# Side-chain replacements in a minibinder for a DUF4180 protein

The target is a DUF4180 domain-containing protein from Rhizobium.

Target sequence: MSNDIRLSHGFRVLLRNPDGKPLSAESGINDLIGQALGEAVDWVVLPVARLPEGFLTLRSGIAGAAIQKFVNYKVRIAIIGRIDAELAASKALQSFVLEANRGTTCWFLDTMEEFEAKLSAFSTPA

Starting binder sequence: PRGLTPAERARLRNELAEEAERELARQFRERAAGIPDGEIARLFRRYMRRFLRTLRAIERALS

Predicted starting complex, target first:
Amino acid sequence: MSNDIRLSHGFRVLLRNPDGKPLSAESGINDLIGQALGEAVDWVVLPVARLPEGFLTLRSGIAGAAIQKFVNYKVRIAIIGRIDAELAASKALQSFVLEANRGTTCWFLDTMEEFEAKLSAFSTPA
Amino acid sequence: PRGLTPAERARLRNELAEEAERELARQFRERAAGIPDGEIARLFRRYMRRFLRTLRAIERALS
């Protein structure tokens, strides 16, 4: 599957293909980070469909482990897609997503348009 | 540690950070097993902050 690298508001952004299988919780995340470092990108855009199983179940520890790796390697991630059902089912996830979107490492956004807008506000517009 | 090349320092920094990540992820999972659902977000944030502090300490020790 080909992946797309674009410039957006001065950042290099790796766009992952929505048509692939969910990433495995450890090796898939490691491969993603390796790709991001090899391409020297600042942001990875990952469709919700590509999230490892259990990622949105915070108790599993899968999101925590993944985000620790992103922090360690200074790669930022935007997860793109609606997660309304998951949010409705979990107050813990609601709290986490709210906190994540206030930070600069991991964003949960519905659309690419929202990502572009948030990234523009995060940086100085070109 | 003094005397390392920049590449060697980066490798060591990454090895130490990965060990810290694995250990803190393990500790989180153990603690989460006994925590009510309403407290999971707070526990998650606590461990993320602990990881950040550990990462900074590693970087200081190797600078």

All structures and binding outcomes here are model predictions, so experiments might show something different.

## Helix 1 beside target residues 58 to 61

The first mutant changes binder arginine 29 to lysine, and the predicted outcome for binding is essentially no change. Arginine rests against target Ser60, whereas lysine only grazes it, and binder Ala32 gains contact with target Arg59. The starting sequence remains the template, the best design so far, on which each new mutant is built.

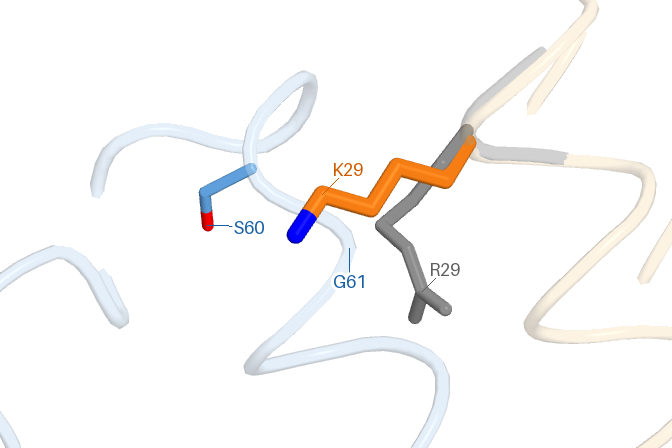
Arginine 29 to lysine, with the old side chain in gray, the new one in orange, and target Ser60 and Gly61 in blue. These views use one predicted model apiece and draw its polar contacts as dashes; some don't hold up in repeat predictions, and the text doesn't count them.

Phenylalanine 28 to methionine is evaluated next, and the mutant is predicted to be a far looser binder than the template. The ring lies against target Leu58, Arg59 and Gly61, and without it the binder cannot be placed reliably. A flexible methionine probably cannot reproduce that broad, flat contact, so Phe28 stays.

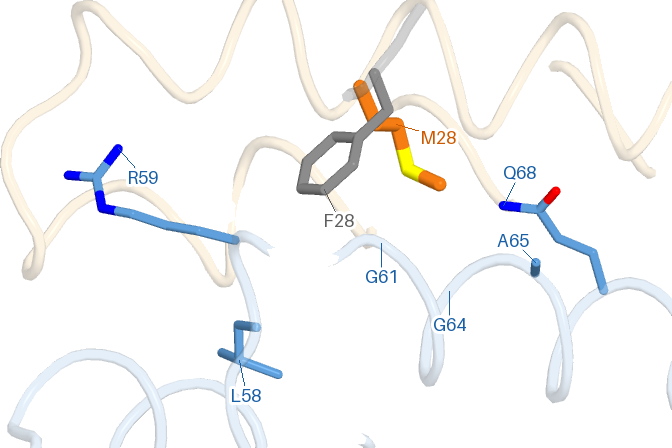
Phenylalanine 28 to methionine, beside target Leu58, Arg59, Gly61, Gly64, Ala65 and Gln68.

## Along target residues 61 to 73

Replacing tyrosine 47 with methionine together with phenylalanine 51 with asparagine seems to hurt modelled binding. Either residue at position 47 only brushes target Gln68. Asn51 keeps the ring's contact with Gln68 and adds a hydrogen bond to target Asn72, which gains a bond to the backbone of binder Ala17 but loses one to binder Arg13. The two replacements cannot be judged separately, and neither is kept.

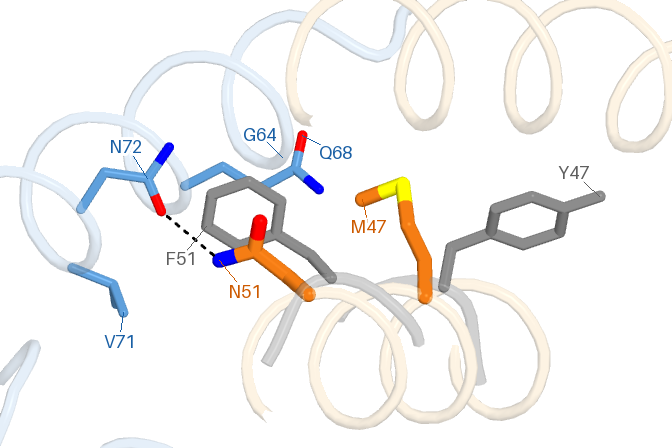
Tyrosine 47 to methionine and phenylalanine 51 to asparagine, with target Gly64, Gln68, Val71 and Asn72.

Alanine 25 to asparagine is predicted to stabilize the complex. Alanine scarcely reaches target Ala65 and Gln68, while the longer asparagine settles against target Gly61, and binder Ala32 gains contact with target Arg59. Glycine leaves the backbone exposed, which plausibly suits a small polar neighbor. This mutant becomes the template.

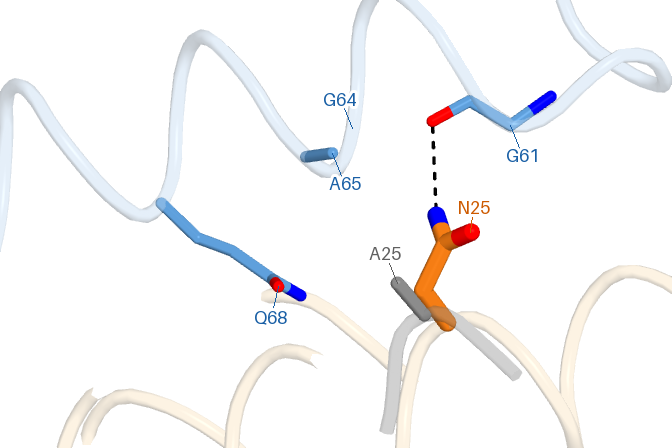
Alanine 25 to asparagine, with target Gly61, Gly64, Ala65 and Gln68.

Phenylalanine 51 to isoleucine is expected to leave binding about as tight. In this template the ring meets target Gln68, Val71 and Asn72, but isoleucine reaches only Gln68. Other shifts may balance out: binder Asn14 and Ala17 gain hydrogen bonds, for example, while binder Glu21 loses its salt bridge to target Lys69. Phe51 is retained.

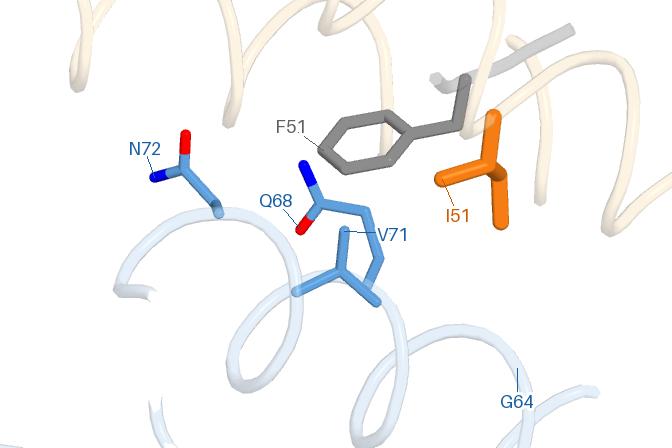
Phenylalanine 51 to isoleucine, with target Gly64, Gln68, Val71 and Asn72.

Against the template, the asparagine 14 to methionine mutant roughly ties on predicted affinity. Both side chains lean on target Tyr73, and a new contact between binder Ala17 and target Asn72 brings no evident benefit. The template keeps Asn14.

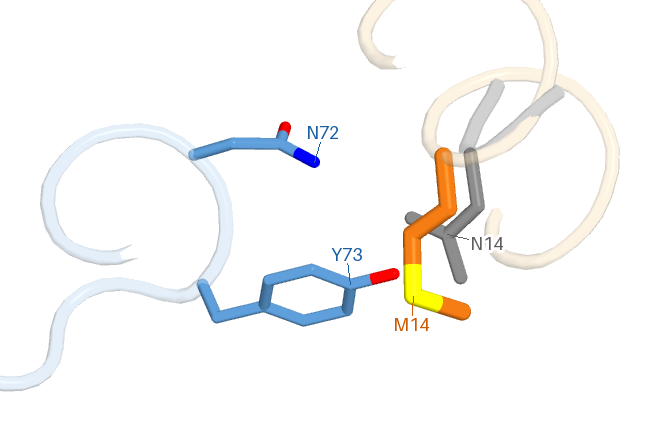
Asparagine 14 to methionine, beside target Asn72 and Tyr73.

## The flanks of the interface

Two replacements are made together, aspartate 37 to leucine and alanine 41 to isoleucine, and the outcome is a steep decline in predicted binding. In the template, Asp37 hydrogen-bonds to the backbone of target Lys91 and Ala92, and Ala41 sits against Ala92. The mutant has no dependable binding orientation. Lost hydrogen bonds or crowding by isoleucine could be responsible, and both replacements are dropped.

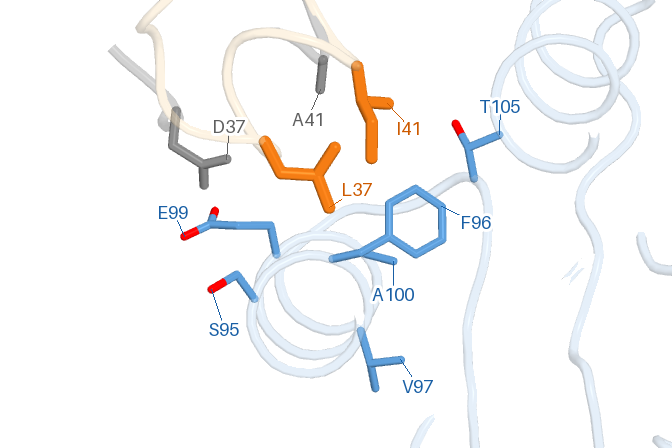
Aspartate 37 to leucine and alanine 41 to isoleucine, with the old binder laid onto the new pose near target Ser95, Phe96, Val97 and Glu99.

When leucine 52 to tyrosine is evaluated, the mutant is predicted to bind about as tightly as the template. Both residues touch target Val71, and the ring and hydroxyl find no further partner. Leu52 stays.

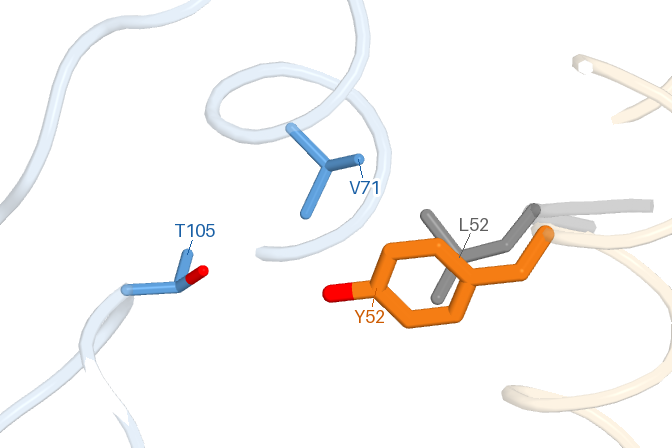
Leucine 52 to tyrosine, with target Val71 and Thr105.

Arginine 29 to serine appears to hurt computed binding. Serine gives up the contact with target Ser60, and binder Asn25 moves from target Gly61 toward Ala65 and Gln68. Since lysine is tolerated, length or positive charge probably matters here, and Arg29 is kept.

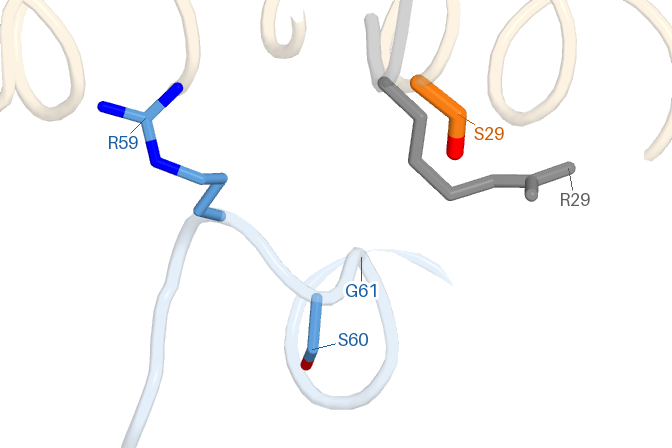
Arginine 29 to serine, beside target Arg59, Ser60 and Gly61.

Leucine 52 to valine leaves the predicted stability of the complex about unchanged. The shorter side chain nearly loses touch with target Val71. With tyrosine also tolerated, this contact seems to contribute little, and the template stands.

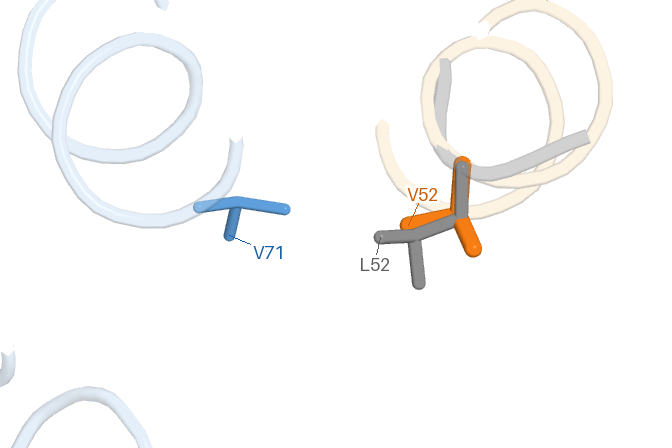
Leucine 52 to valine, beside target Val71.

Aspartate 37 to tyrosine is expected to leave the binder holding the target far less tightly. The model can no longer position the binder with confidence. Aspartate's bonds to the backbone of target Lys91 and Ala92 lie at the start of a helix, where exposed amide groups generally welcome a small, negative side chain. Neither tyrosine nor leucine offers that, which may explain both results. Asp37 stays.

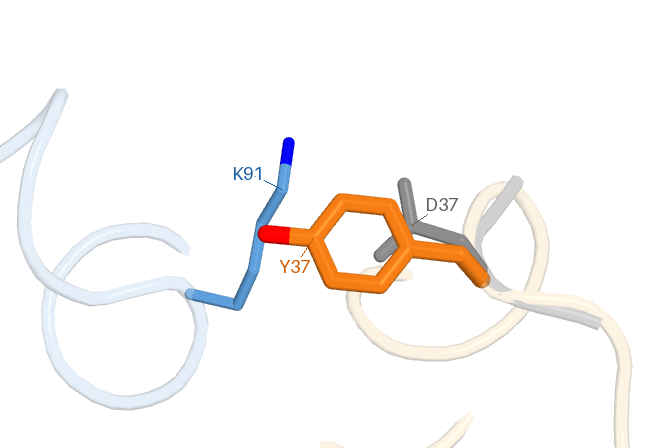
Aspartate 37 to tyrosine, with the old binder laid onto the new pose near target Lys91.

The leucine 55 to tyrosine mutant comes out level with the template on predicted affinity. Leucine touches target Asn72, whereas tyrosine lies against target Val71 and Asn72 and hydrogen-bonds to their backbone and to target Lys74. Binder Arg13, however, loses its bonds to Asn72, along with its closeness to the like-charged Lys74. Gains and losses apparently cancel, and Leu55 remains.

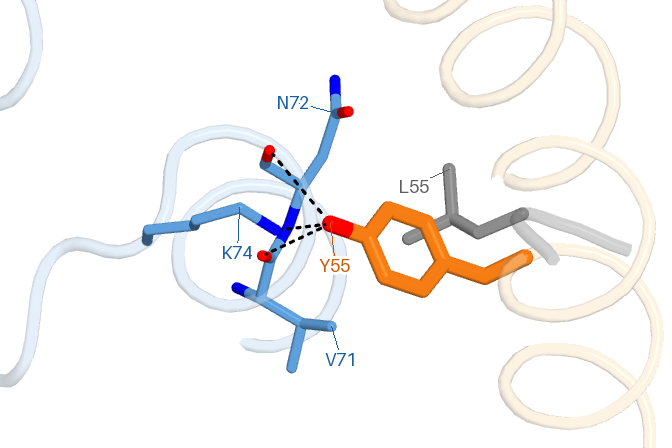
Leucine 55 to tyrosine, with target Val71, Asn72 and Lys74.

Changing alanine 32 to leucine brings a decline in predicted binding. The backbone hydrogen bond to target Arg59 survives, but alanine's close fit against that residue is gone. Binder Phe28 also loses target Leu58, and binder Asn25 leaves target Gly61, suggesting that the extra bulk disturbs neighboring contacts. Ala32 is kept.

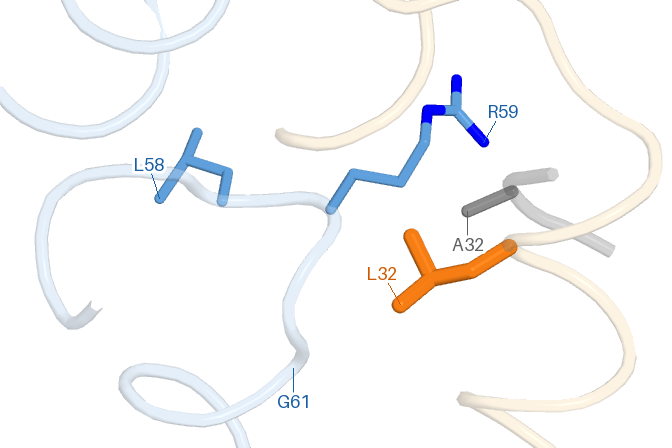
Alanine 32 to leucine, with target Leu58, Arg59 and Gly61.

## Around target Asn72, Gln68 and Leu58

Arginine 13 to histidine is evaluated, and the result is a predicted tighter binder than the template. Arginine hydrogen-bonds to the side chain and backbone of target Asn72 but holds a positive charge near target Lys74. Histidine, mostly uncharged, keeps the side-chain bond and probably relieves the repulsion. Binder Asn14 and Ala17 also gain contacts with Asn72. This mutant becomes the template.

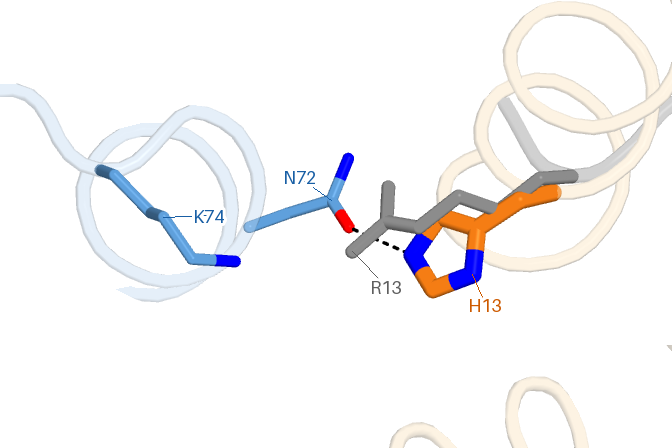
Arginine 13 to histidine, beside target Asn72 and Lys74.

Histidine 13 to phenylalanine seems to hurt modelled binding severely. The new ring has no hydrogen-bonding atoms and hardly reaches target Asn72, and binder Asn14 loses its bond there too. A salt bridge gained between binder Asp37 and target Arg59 does not compensate. Position 13 therefore appears to need a polar group, with neutrality alone being insufficient. His13 stays.

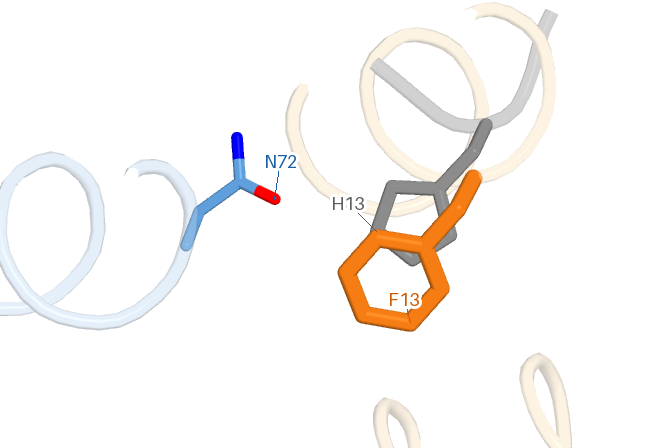
Histidine 13 to phenylalanine, beside target Asn72.

Glutamate 21 to glycine, combined with isoleucine 40 to valine, is expected to tighten binding. Glutamate's contacts with target Ala65 and Gln68 and its salt bridge to target Lys69 give way to a hydrogen bond from the glycine backbone to Gln68. Valine keeps isoleucine's partners, target Leu58, Arg59 and Ala92. These contacts do not readily explain the gain, and neither replacement is tested alone. Both are carried forward.

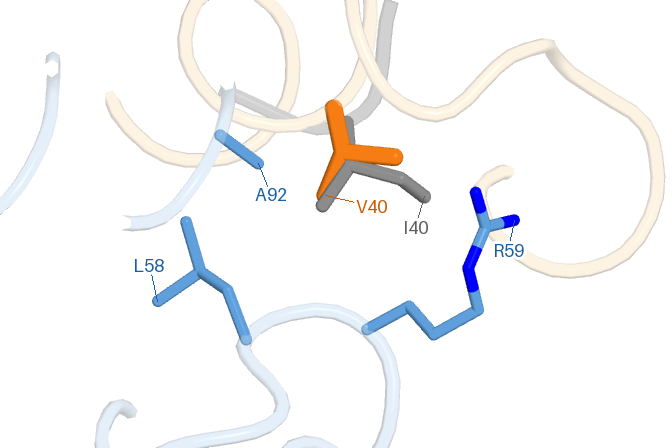
Isoleucine 40 to valine, with target Leu58, Arg59 and Ala92.

## The whole interface

The best design overall carries His13, Gly21, Asn25 and Val40. Its interface is modelled with confidence, and it is predicted to bind far better than the start.

Final binder sequence: PRGLTPAERARLHNELAEEAGRELNRQFRERAAGIPDGEVARLFRRYMRRFLRTLRAIERALS

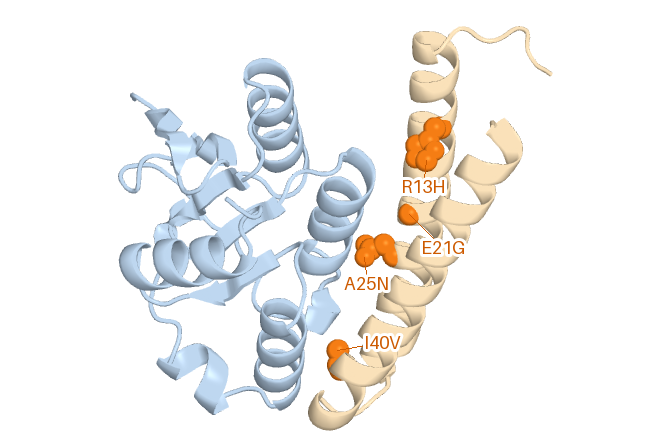
The final complex, with the target in pale blue, the binder in pale orange, and side chains that differ from the start as orange spheres.

The predictions favor a nonpolar center, with binder Phe28 against target Leu58, Arg59 and Gly61. Binder Val40, Phe44 and Met48 extend that surface, although the last two are never varied. Around it, the preferred binder residues are a largely uncharged hydrogen-bonding histidine at 13 for target Asn72, asparagine at 25 for target Gly61, a long basic residue at 29, a small one at 32, and aspartate at 37 for the backbone of target Lys91 and Ala92. Gly21 and Val40 are supported only as a pair.

Binder positions 14, 51, 52 and 55 tolerate the single replacements tried, without predicted gain. The predictions argue against nonpolar or bulky substitutes at 37, a purely nonpolar ring at 13, losing the ring at 28, a short side chain at 29 and added bulk at 32.